# Mutating an antibody Fv against an enoyl-CoA hydratase/isomerase

Target, an enoyl-CoA hydratase/isomerase from Micrococcaceae: MSAGPVSHLDITVPNRASMDHCLNAAVESVMEAALRHRTHGILITRHGDRHFTVGLSAAVPFGYTEEHDNRG

Starting Fv (chains H: and L:, each numbered sequentially; target residues take no prefix): VH: QVQLQQSGPRLVRPSQTLSLTCAISGDSISTGRGLWSWIRQSPSRGLEWLGRTFSRSPEDNDYAVSVKSRITVNPDTSRNQFTLQLNSVTPEDTALYYCARATLLSFKLVYAYWGQGTLVTVSS VL: QSALTQPASVSGSPGQSITISCTGTSSEVARLNGLSWYQQHPDKAPKVLLYDVSKRPSGVSSRFSGSKSGNTASLTISGLQAEDQADYHCSSATPGYKLVFGGGTKLTVL

Predicted complex (target, then binder):
């Protein structure tokens, strides 16, 4: 039995130059789960300068990706 | 460099099936992660998103309501391509057909890569 | 019939500024989520001009700018040039990671 699609990622990007690439890749990885379930959108939460979570969220309508800055 | 090359017939008779192919180079459809879509353009409707394939399951495909009963978009991982089938065509399906791949810019989808377009005429 | 409404045509003279509007008319698109603009020259595929309302991809002139107010987004082209003569399409996200396009605007440079 293969693992199901990823629905939540906790990432720390290596540096600011790679931030967009890493976050876009994380959103793309979670998008398969979003399309499978069709109930939640994707929320990107920033916890620190380089620390993010990307996952399905009931607060985000299915088909959308939203950002939340939770730094301090 | 993602490149999309289209092929297929340019004339289709009413009630037949329109079939188009989009060959991919510079990327792979085998991951099931790209949003690989068909979009058509006509003077009366402009650009019209028709549907896409994304994952390994047909249940994850999505189609525009206007064509949902007649359309299938199929990935072909062995040939690194995807196809459009549109059944039971009428002259209203005459349009310039594009394949396209969405990418993410600032976490939002845009269609950054387009095929060259295929003008399909539906006429007897 | 598109849920994104654009004027059918606009015109301007070289050096002028022009604005093309895109208005969301249904609940699914009124937010203008991920609102993008595509430029399409004759016999060419559309090309991304602006994304996420106002952001420019690398290689797109700063003469192109975008804004949003309420349910309406605007593309502004300053210092209008002959090569700006093209069709312009807006696009917005809808549920299911689908996109919808506006009806398109033909820009004529006189």
């Amino acid at each position: 039995m293969s693992a199901g699609p990823v629905s939540h990622l906790d990432i720390t990007v290596p540096n600011r130059a790679s931030m967009d690439h890493c976050l876009n890749a994380a959103v793309e990885s979670v998008m398969e789960a979003a399309l499978r379930h069709r109930t939640h959108g994707i929320l990107i939460t920033r916890h620190g300068d380089r620390h993010f979570t990307v996952g399905l969220s009931a607060a985000v309508p299915f088909g959308y990706t939203e950002e939340h800055d939770n730094r301090g | 460099q993602v490149q999309l090359q289209q092929s297929g017939p340019r004339l289709v008779r009413p009630s037949q099936t329109l079939s188009l192919t989009c060959a991919i180079s510079g990327d792979s459809i085998s991951t099931g992660r790209g949003l690989w879509s068909w979009i058509r353009q006509s003077p009366s409707r402009g650009l019209e998103w028709l549907g896409r394939t994304f994952s390994r399951s047909p249940e994850d495909n999505d189609y525009a309501v206007s064509v949902k009963s007649r359309i299938t978009v199929n990935p072909d991982t062995s040939r690194n391509q995807f196809t459009l089938q549109l059944n039971s065509v009428t002259p209203e399906d005459t349009a310039l057909y594009y394949c396209a791949r969405a990418t993410l810019l600032s976490f939002k989808l845009v269609y950054a890569y387009w095929g060259q377009g295929t003008l399909v005429t539906v006429s007897s | 019939q598109s849920a994104l409404t654009q004027p059918a045509s606009v015109s301007g003279s070289p050096g002028q500024s022009i604005t093309i509007s895109c208005t969301g008319t249904s609940s699914e698109v009124a937010r203008l989520n991920g609102l993008s603009w595509y430029q399409q020259h004759p016999d060419k595929a559309p090309k991304v001009l602006l994304y996420d309302v106002s952001k420019r991809p690398s290689g797109v002139s700063s003469r192109f700018s975008g804004s949003k107010s309420g349910n309406t987004a605007s593309l502004t082209i300053s210092g209008l040039q002959a090569e700006d003569q093209a069709d312009y399409h807006c696009s917005s996200a809808t549920p299911g990671y689908k996109l919808v396009f506006g009806g398109g605007t033909k820009l004529t440079v006189l």

All structures and effects on binding come from computation, and none is measured.

## Trial 1: L:p.Thr94Trp

L:p.Thr94Trp ranks about level with the starting design and is not kept. In CDR-L3, L:Thr94 only grazes target Gly63 and Tyr64, and the much larger tryptophan merely brushes Gly63. The hydrogen bond from H:Lys108 to target Thr65 and the packing of L:Pro95 against Tyr64 disappear at no evident cost.

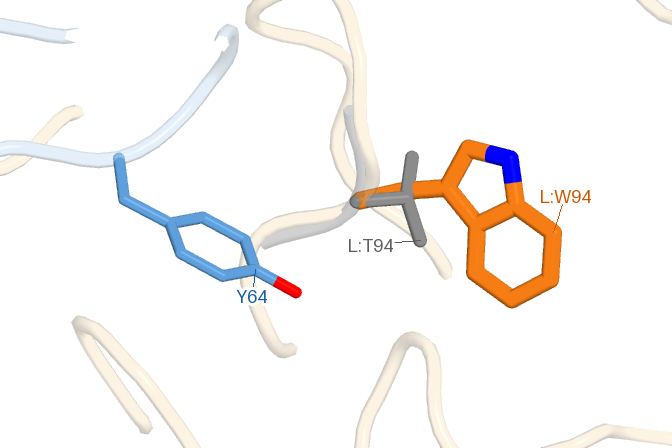
L:p.Thr94Trp near target Tyr64, with the old side chain in gray, the new one in orange and the target in blue. The close-ups each come from a single predicted structure, whose polar contacts are dashed; a bond that most other predictions lack is treated as absent in the text.

## Trial 2: L:p.Tyr97Gly

L:p.Tyr97Gly is predicted to destabilize the complex severely and is discarded. This CDR-L3 tyrosine lies against target Met31, Ala34, Leu35, Ile42, Phe62, Gly63 and Tyr64, and hydrogen-bonds to the Tyr64 backbone. The glycine variant cannot be placed reliably, so its contacts are unknown. Removing the ring probably leaves this largely hydrophobic patch without its anchor.

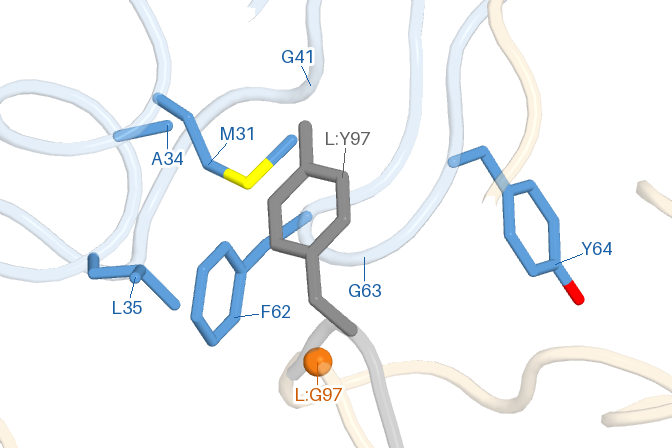
L:p.Tyr97Gly among target Met31, Ala34, Leu35, Phe62 and Tyr64.

## Trial 3: H:p.Glu59Asp + L:p.Arg31Asn

With H:p.Glu59Asp + L:p.Arg31Asn, the ranking hardly moves, and neither mutation is retained. Either acid at H:59 in CDR-H2 only skims target Arg38. In CDR-L1, asparagine gives up the salt bridge from L:Arg31 to target Glu66, while H:Arg33 gains packing against Glu28. The bridge appears dispensable in this combination.

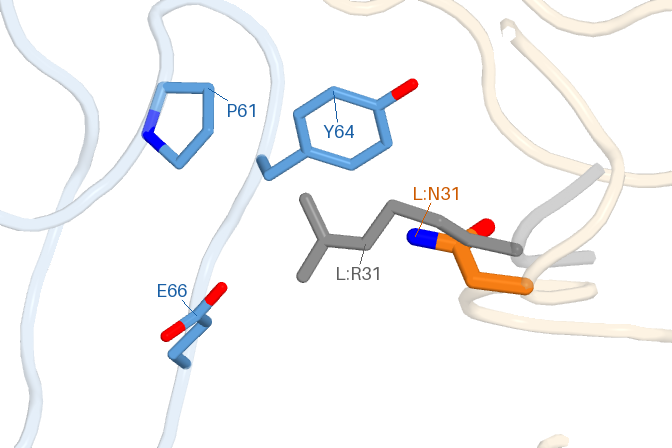
L:p.Arg31Asn beside target Pro61, Tyr64 and Glu66.

## Trial 4: L:p.Pro95Leu

L:p.Pro95Leu is neutral in silico, so proline stays. Both side chains rest against target Tyr64. New contacts, including H:Leu109 on target Met31 and a backbone hydrogen bond between L:Gly96 and Phe62, may offset the lost hydrogen bonds of H:Leu104 to Asn24 and H:Lys108 to Thr65.

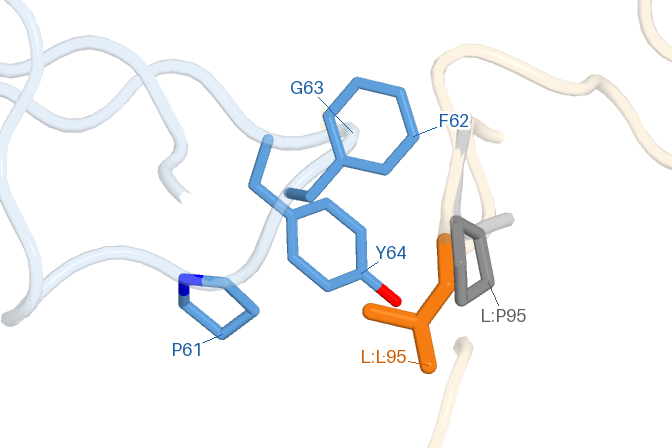
L:p.Pro95Leu alongside target Pro61, Phe62, Gly63 and Tyr64.

## Trial 5: H:p.Lys108Ser

H:p.Lys108Ser underperforms the starting design in silico and is dropped. The CDR-H3 lysine hydrogen-bonds to the backbone of target Thr65, in a strand, whereas serine makes no lasting contact. Packing of L:Ala93 on Tyr64 and L:Tyr97 on Ala34 also goes. Serine is probably too short to reach the strand, though trials 1 and 4 lose the same bond without penalty, so that is at most a partial explanation.

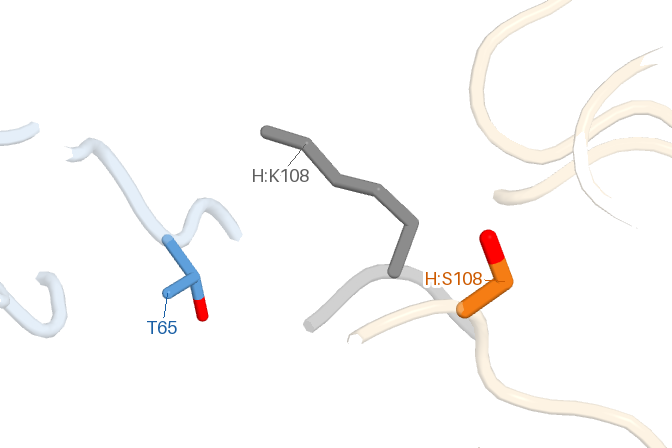
H:p.Lys108Ser near target Thr65.

## Trial 6: H:p.Arg101His

H:p.Arg101His is predicted to stabilize the complex and gives the best design so far. The CDR-H3 arginine forms a salt bridge with target Glu28, while histidine has no persistent target contact. H:Arg33 now packs against Glu28 and H:Leu109 against Met31, but H:Leu104 loses its hydrogen bond to Asn24, and L:Tyr97 leaves Ala34 and Ile42. The smaller residue may let its neighbors settle onto the target helix, although these mixed changes do not clearly explain the gain.

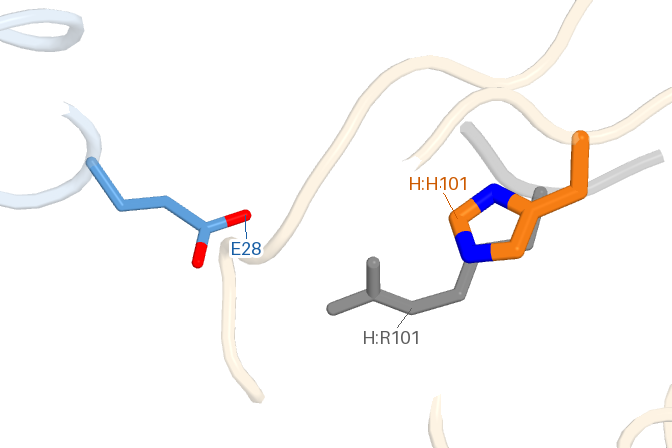
H:p.Arg101His near target Glu28.

## Trial 7: L:p.Ala93Gly

Added to the H:His101 design, L:p.Ala93Gly leaves the ranking essentially unchanged and is not adopted. Alanine and glycine at this CDR-L3 position both make only glancing contact with target Tyr64. A salt bridge between H:Arg56 and target Glu32, also seen in the starting design, returns without a net benefit.

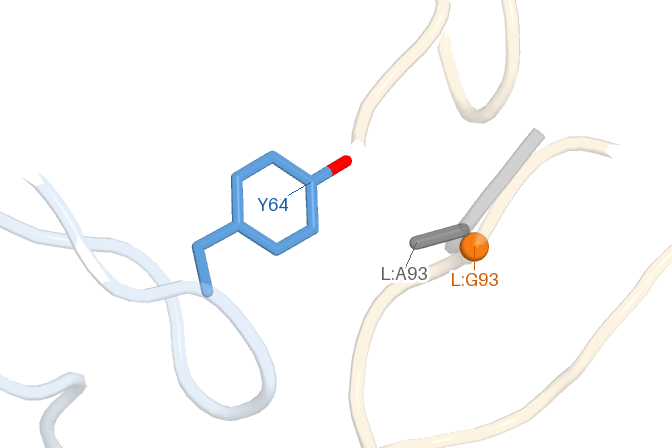
L:p.Ala93Gly beside target Tyr64.

## Trial 8: H:p.Lys108Gln

H:p.Lys108Gln ranks alongside the best design so far, which keeps its lysine. Glutamine preserves the hydrogen bond to the target Thr65 backbone. Set against serine, this suggests that a long hydrogen-bond donor matters more here than a positive charge. Losses elsewhere, including the salt bridge from H:Asp62 to target Arg38, are tolerated.

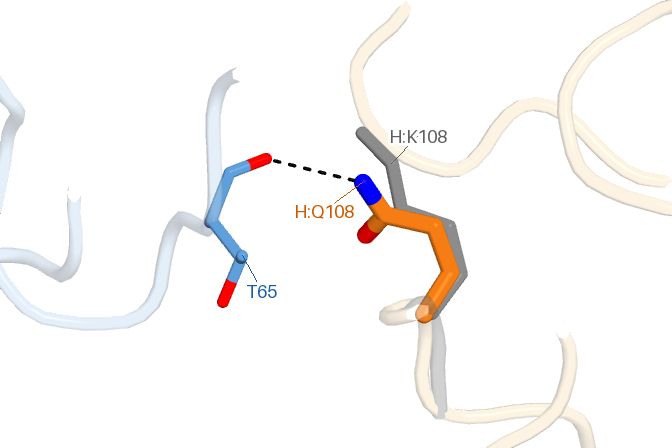
H:p.Lys108Gln near target Thr65.

## Trial 9: L:p.Tyr97Asn

L:p.Tyr97Asn ranks far worse and is rejected. In the best design so far, the tyrosine covers target Met31, Leu35, Phe62 and Gly63, whereas asparagine reaches only Leu35 and Gly63. A small polar amide seems unable to span the hydrophobic surface between helix and loop, even with H:Leu104 picking up contact with Met31.

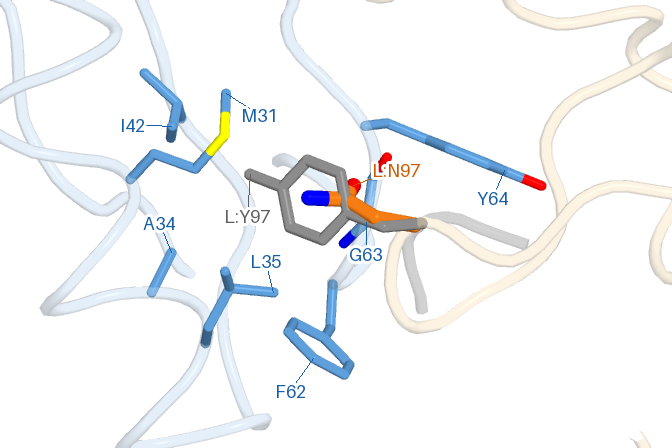
L:p.Tyr97Asn among target Met31, Leu35, Phe62 and Gly63.

## Trial 10: H:p.Phe54Tyr + H:p.Phe107Val

H:p.Phe54Tyr + H:p.Phe107Val outperforms the best design so far by a wide margin in silico, and both mutations are carried forward with H:His101. In CDR-H2, H:Tyr54 stays against target Glu32 and Leu35 but leaves Met31, and nearby H:Arg56 regains its salt bridge to Glu32. In CDR-H3, H:Val107 keeps the packing on target Leu23, Ile44 and Glu67 and the backbone hydrogen bond to Asn24, while trading packing on Asn24 for Val27.

Compact valine may fit better between helix and strands, and the tyrosine hydroxyl may suit the polar surroundings of Glu32. Neither mutation is tried alone, so the credit cannot be divided.

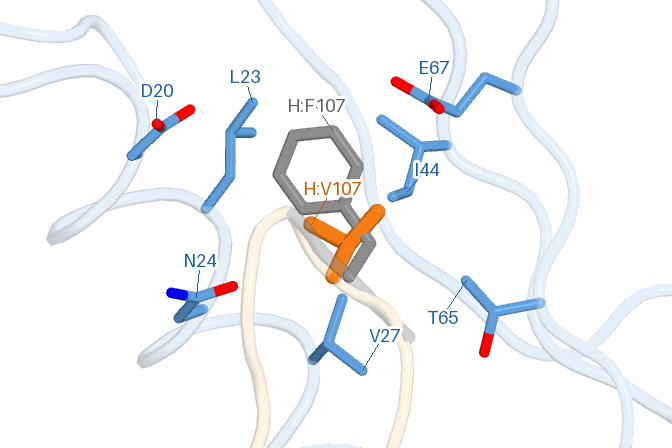
H:p.Phe107Val among target Leu23, Asn24, Val27, Ile44 and Glu67.

## Trial 11: H:p.Asp60Gly + L:p.Asn33Arg

For H:p.Asp60Gly + L:p.Asn33Arg, predicted stability is about the same, and the pair is set aside. Glycine in CDR-H2 gives up the aspartate's packing on target Leu35 and Arg36 and its backbone hydrogen bond to Arg38. In CDR-L1, L:Arg33 keeps contact with target Tyr64, adds Pro61 and takes over the Glu66 salt bridge from L:Arg31. The gains and losses may cancel, or each may matter little.

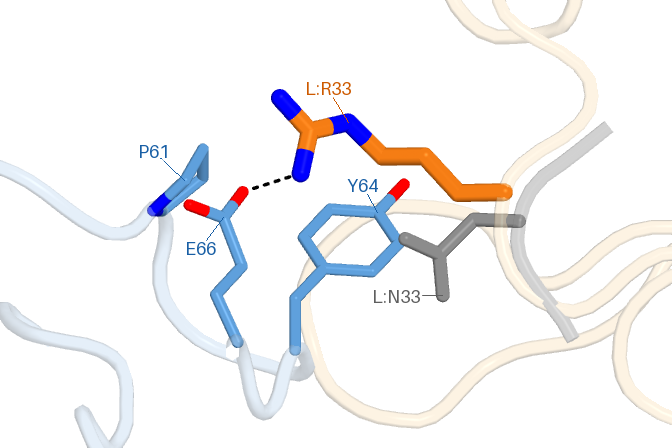
L:p.Asn33Arg beside target Pro61, Tyr64 and Glu66.

## Trial 12: L:p.Tyr97Phe

L:p.Tyr97Phe performs on a par with the best design so far in silico, and tyrosine remains. Phenylalanine covers the same target Met31, Leu35, Phe62 and Gly63 and adds Ala34, while H:Asp60 and H:Asn61 lose backbone hydrogen bonds to Arg38. Together with the glycine and asparagine variants, this points to the aromatic ring as the important feature, with the hydroxyl optional.

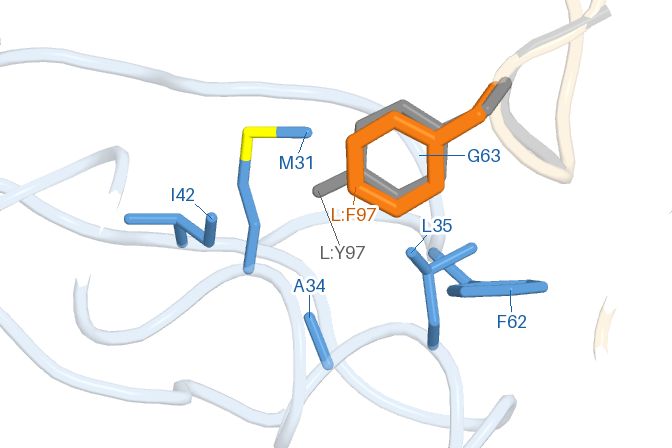
L:p.Tyr97Phe among target Met31, Ala34, Leu35, Phe62 and Gly63.

## Trial 13: L:p.Gly34Asp + L:p.Tyr97Phe

L:p.Gly34Asp + L:p.Tyr97Phe is predicted to destabilize the complex and is not kept. The ring at L:97 loses target Met31 and gains Ala34 and Ile42. Neither glycine nor aspartate at L:34, in CDR-L1, holds a target contact. Since phenylalanine alone is neutral, the aspartate is implicated, at least in this pairing. Its bulk and charge may disturb the neighboring binder loops.

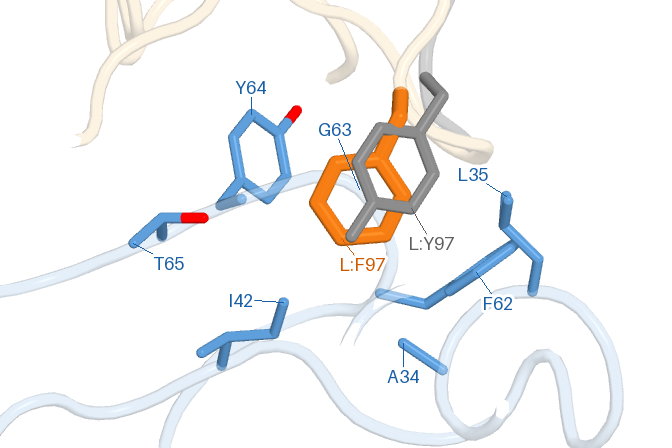
L:p.Tyr97Phe in the double mutant, among target Ala34, Leu35, Ile42, Phe62 and Gly63.

## Trial 14: H:p.Arg52Asp

H:p.Arg52Asp ranks much worse, so arginine stays. This CDR-H2 arginine sits close to target Arg38, an apparent repulsion that an acid might relieve, yet aspartate finds no stable target partner. H:Asn61 loses its hydrogen bond to Arg38 and H:Leu109 its packing on Met31, but each loss is tolerated in other trials. The contacts do not explain so large a drop; arginine may support the binder's own loop structure.

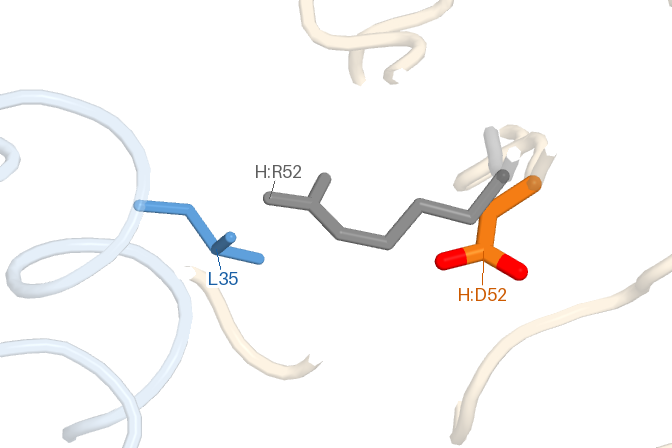
H:p.Arg52Asp near target Leu35.

## Trial 15: L:p.Ala93Gly

L:p.Ala93Gly, now in the presence of H:Tyr54 and H:Val107, again makes no appreciable difference to the ranking and is left out. Both residues just brush target Tyr64, so the methyl group seems to contribute little.

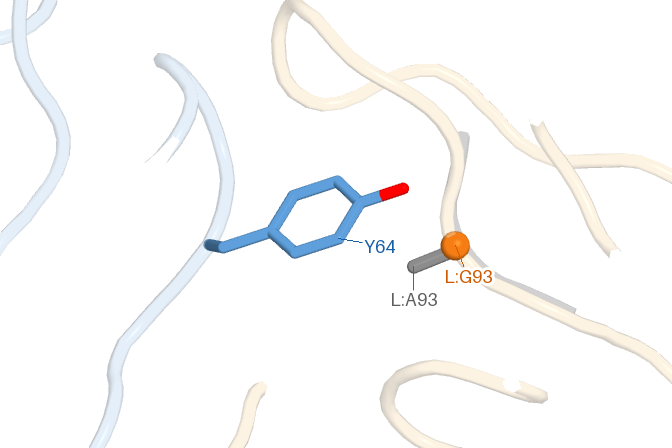
L:p.Ala93Gly next to target Tyr64.

## The best design and what the target favors

The best design overall comes from trial 10. It carries H:p.Phe54Tyr + H:p.Arg101His + H:p.Phe107Val, ranks far better than the start and has a confidently predicted interface.

Final sequence: VH: QVQLQQSGPRLVRPSQTLSLTCAISGDSISTGRGLWSWIRQSPSRGLEWLGRTYSRSPEDNDYAVSVKSRITVNPDTSRNQFTLQLNSVTPEDTALYYCAHATLLSVKLVYAYWGQGTLVTVSS VL: QSALTQPASVSGSPGQSITISCTGTSSEVARLNGLSWYQQHPDKAPKVLLYDVSKRPSGVSSRFSGSKSGNTASLTISGLQAEDQADYHCSSATPGYKLVFGGGTKLTVL

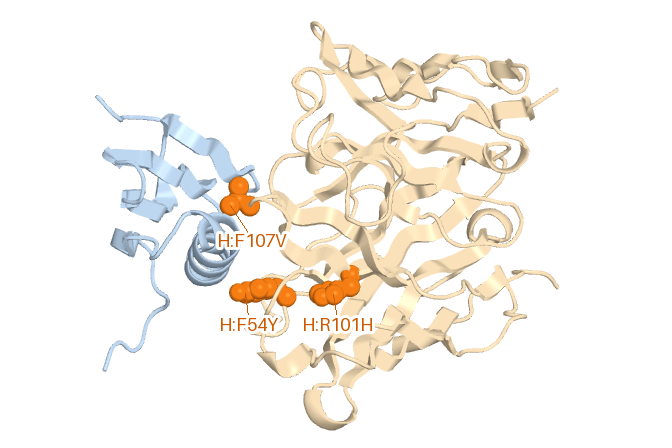
The final complex, with the target in pale blue, the binder in pale orange and the mutated side chains as orange spheres.

The predictions favor an aromatic ring at L:97, either tyrosine or phenylalanine, over target Met31, Leu35, Phe62 and Gly63. They favor valine at H:107, against target Leu23, Val27 and Ile44, in combination with tyrosine at H:54, against Glu32 and Leu35. At H:108 they prefer a donor long enough to reach the target Thr65 backbone, such as lysine or glutamine.

Charge pairing is a poor guide in these models. Histidine outranks a salt-bridging arginine at H:101, while arginine far outranks aspartate at H:52 despite the nearby target Arg38. The substitutions tried at L:93 to L:95 change little. The predictions argue against glycine or asparagine at L:97, serine at H:108, aspartate at H:52 and probably aspartate at L:34.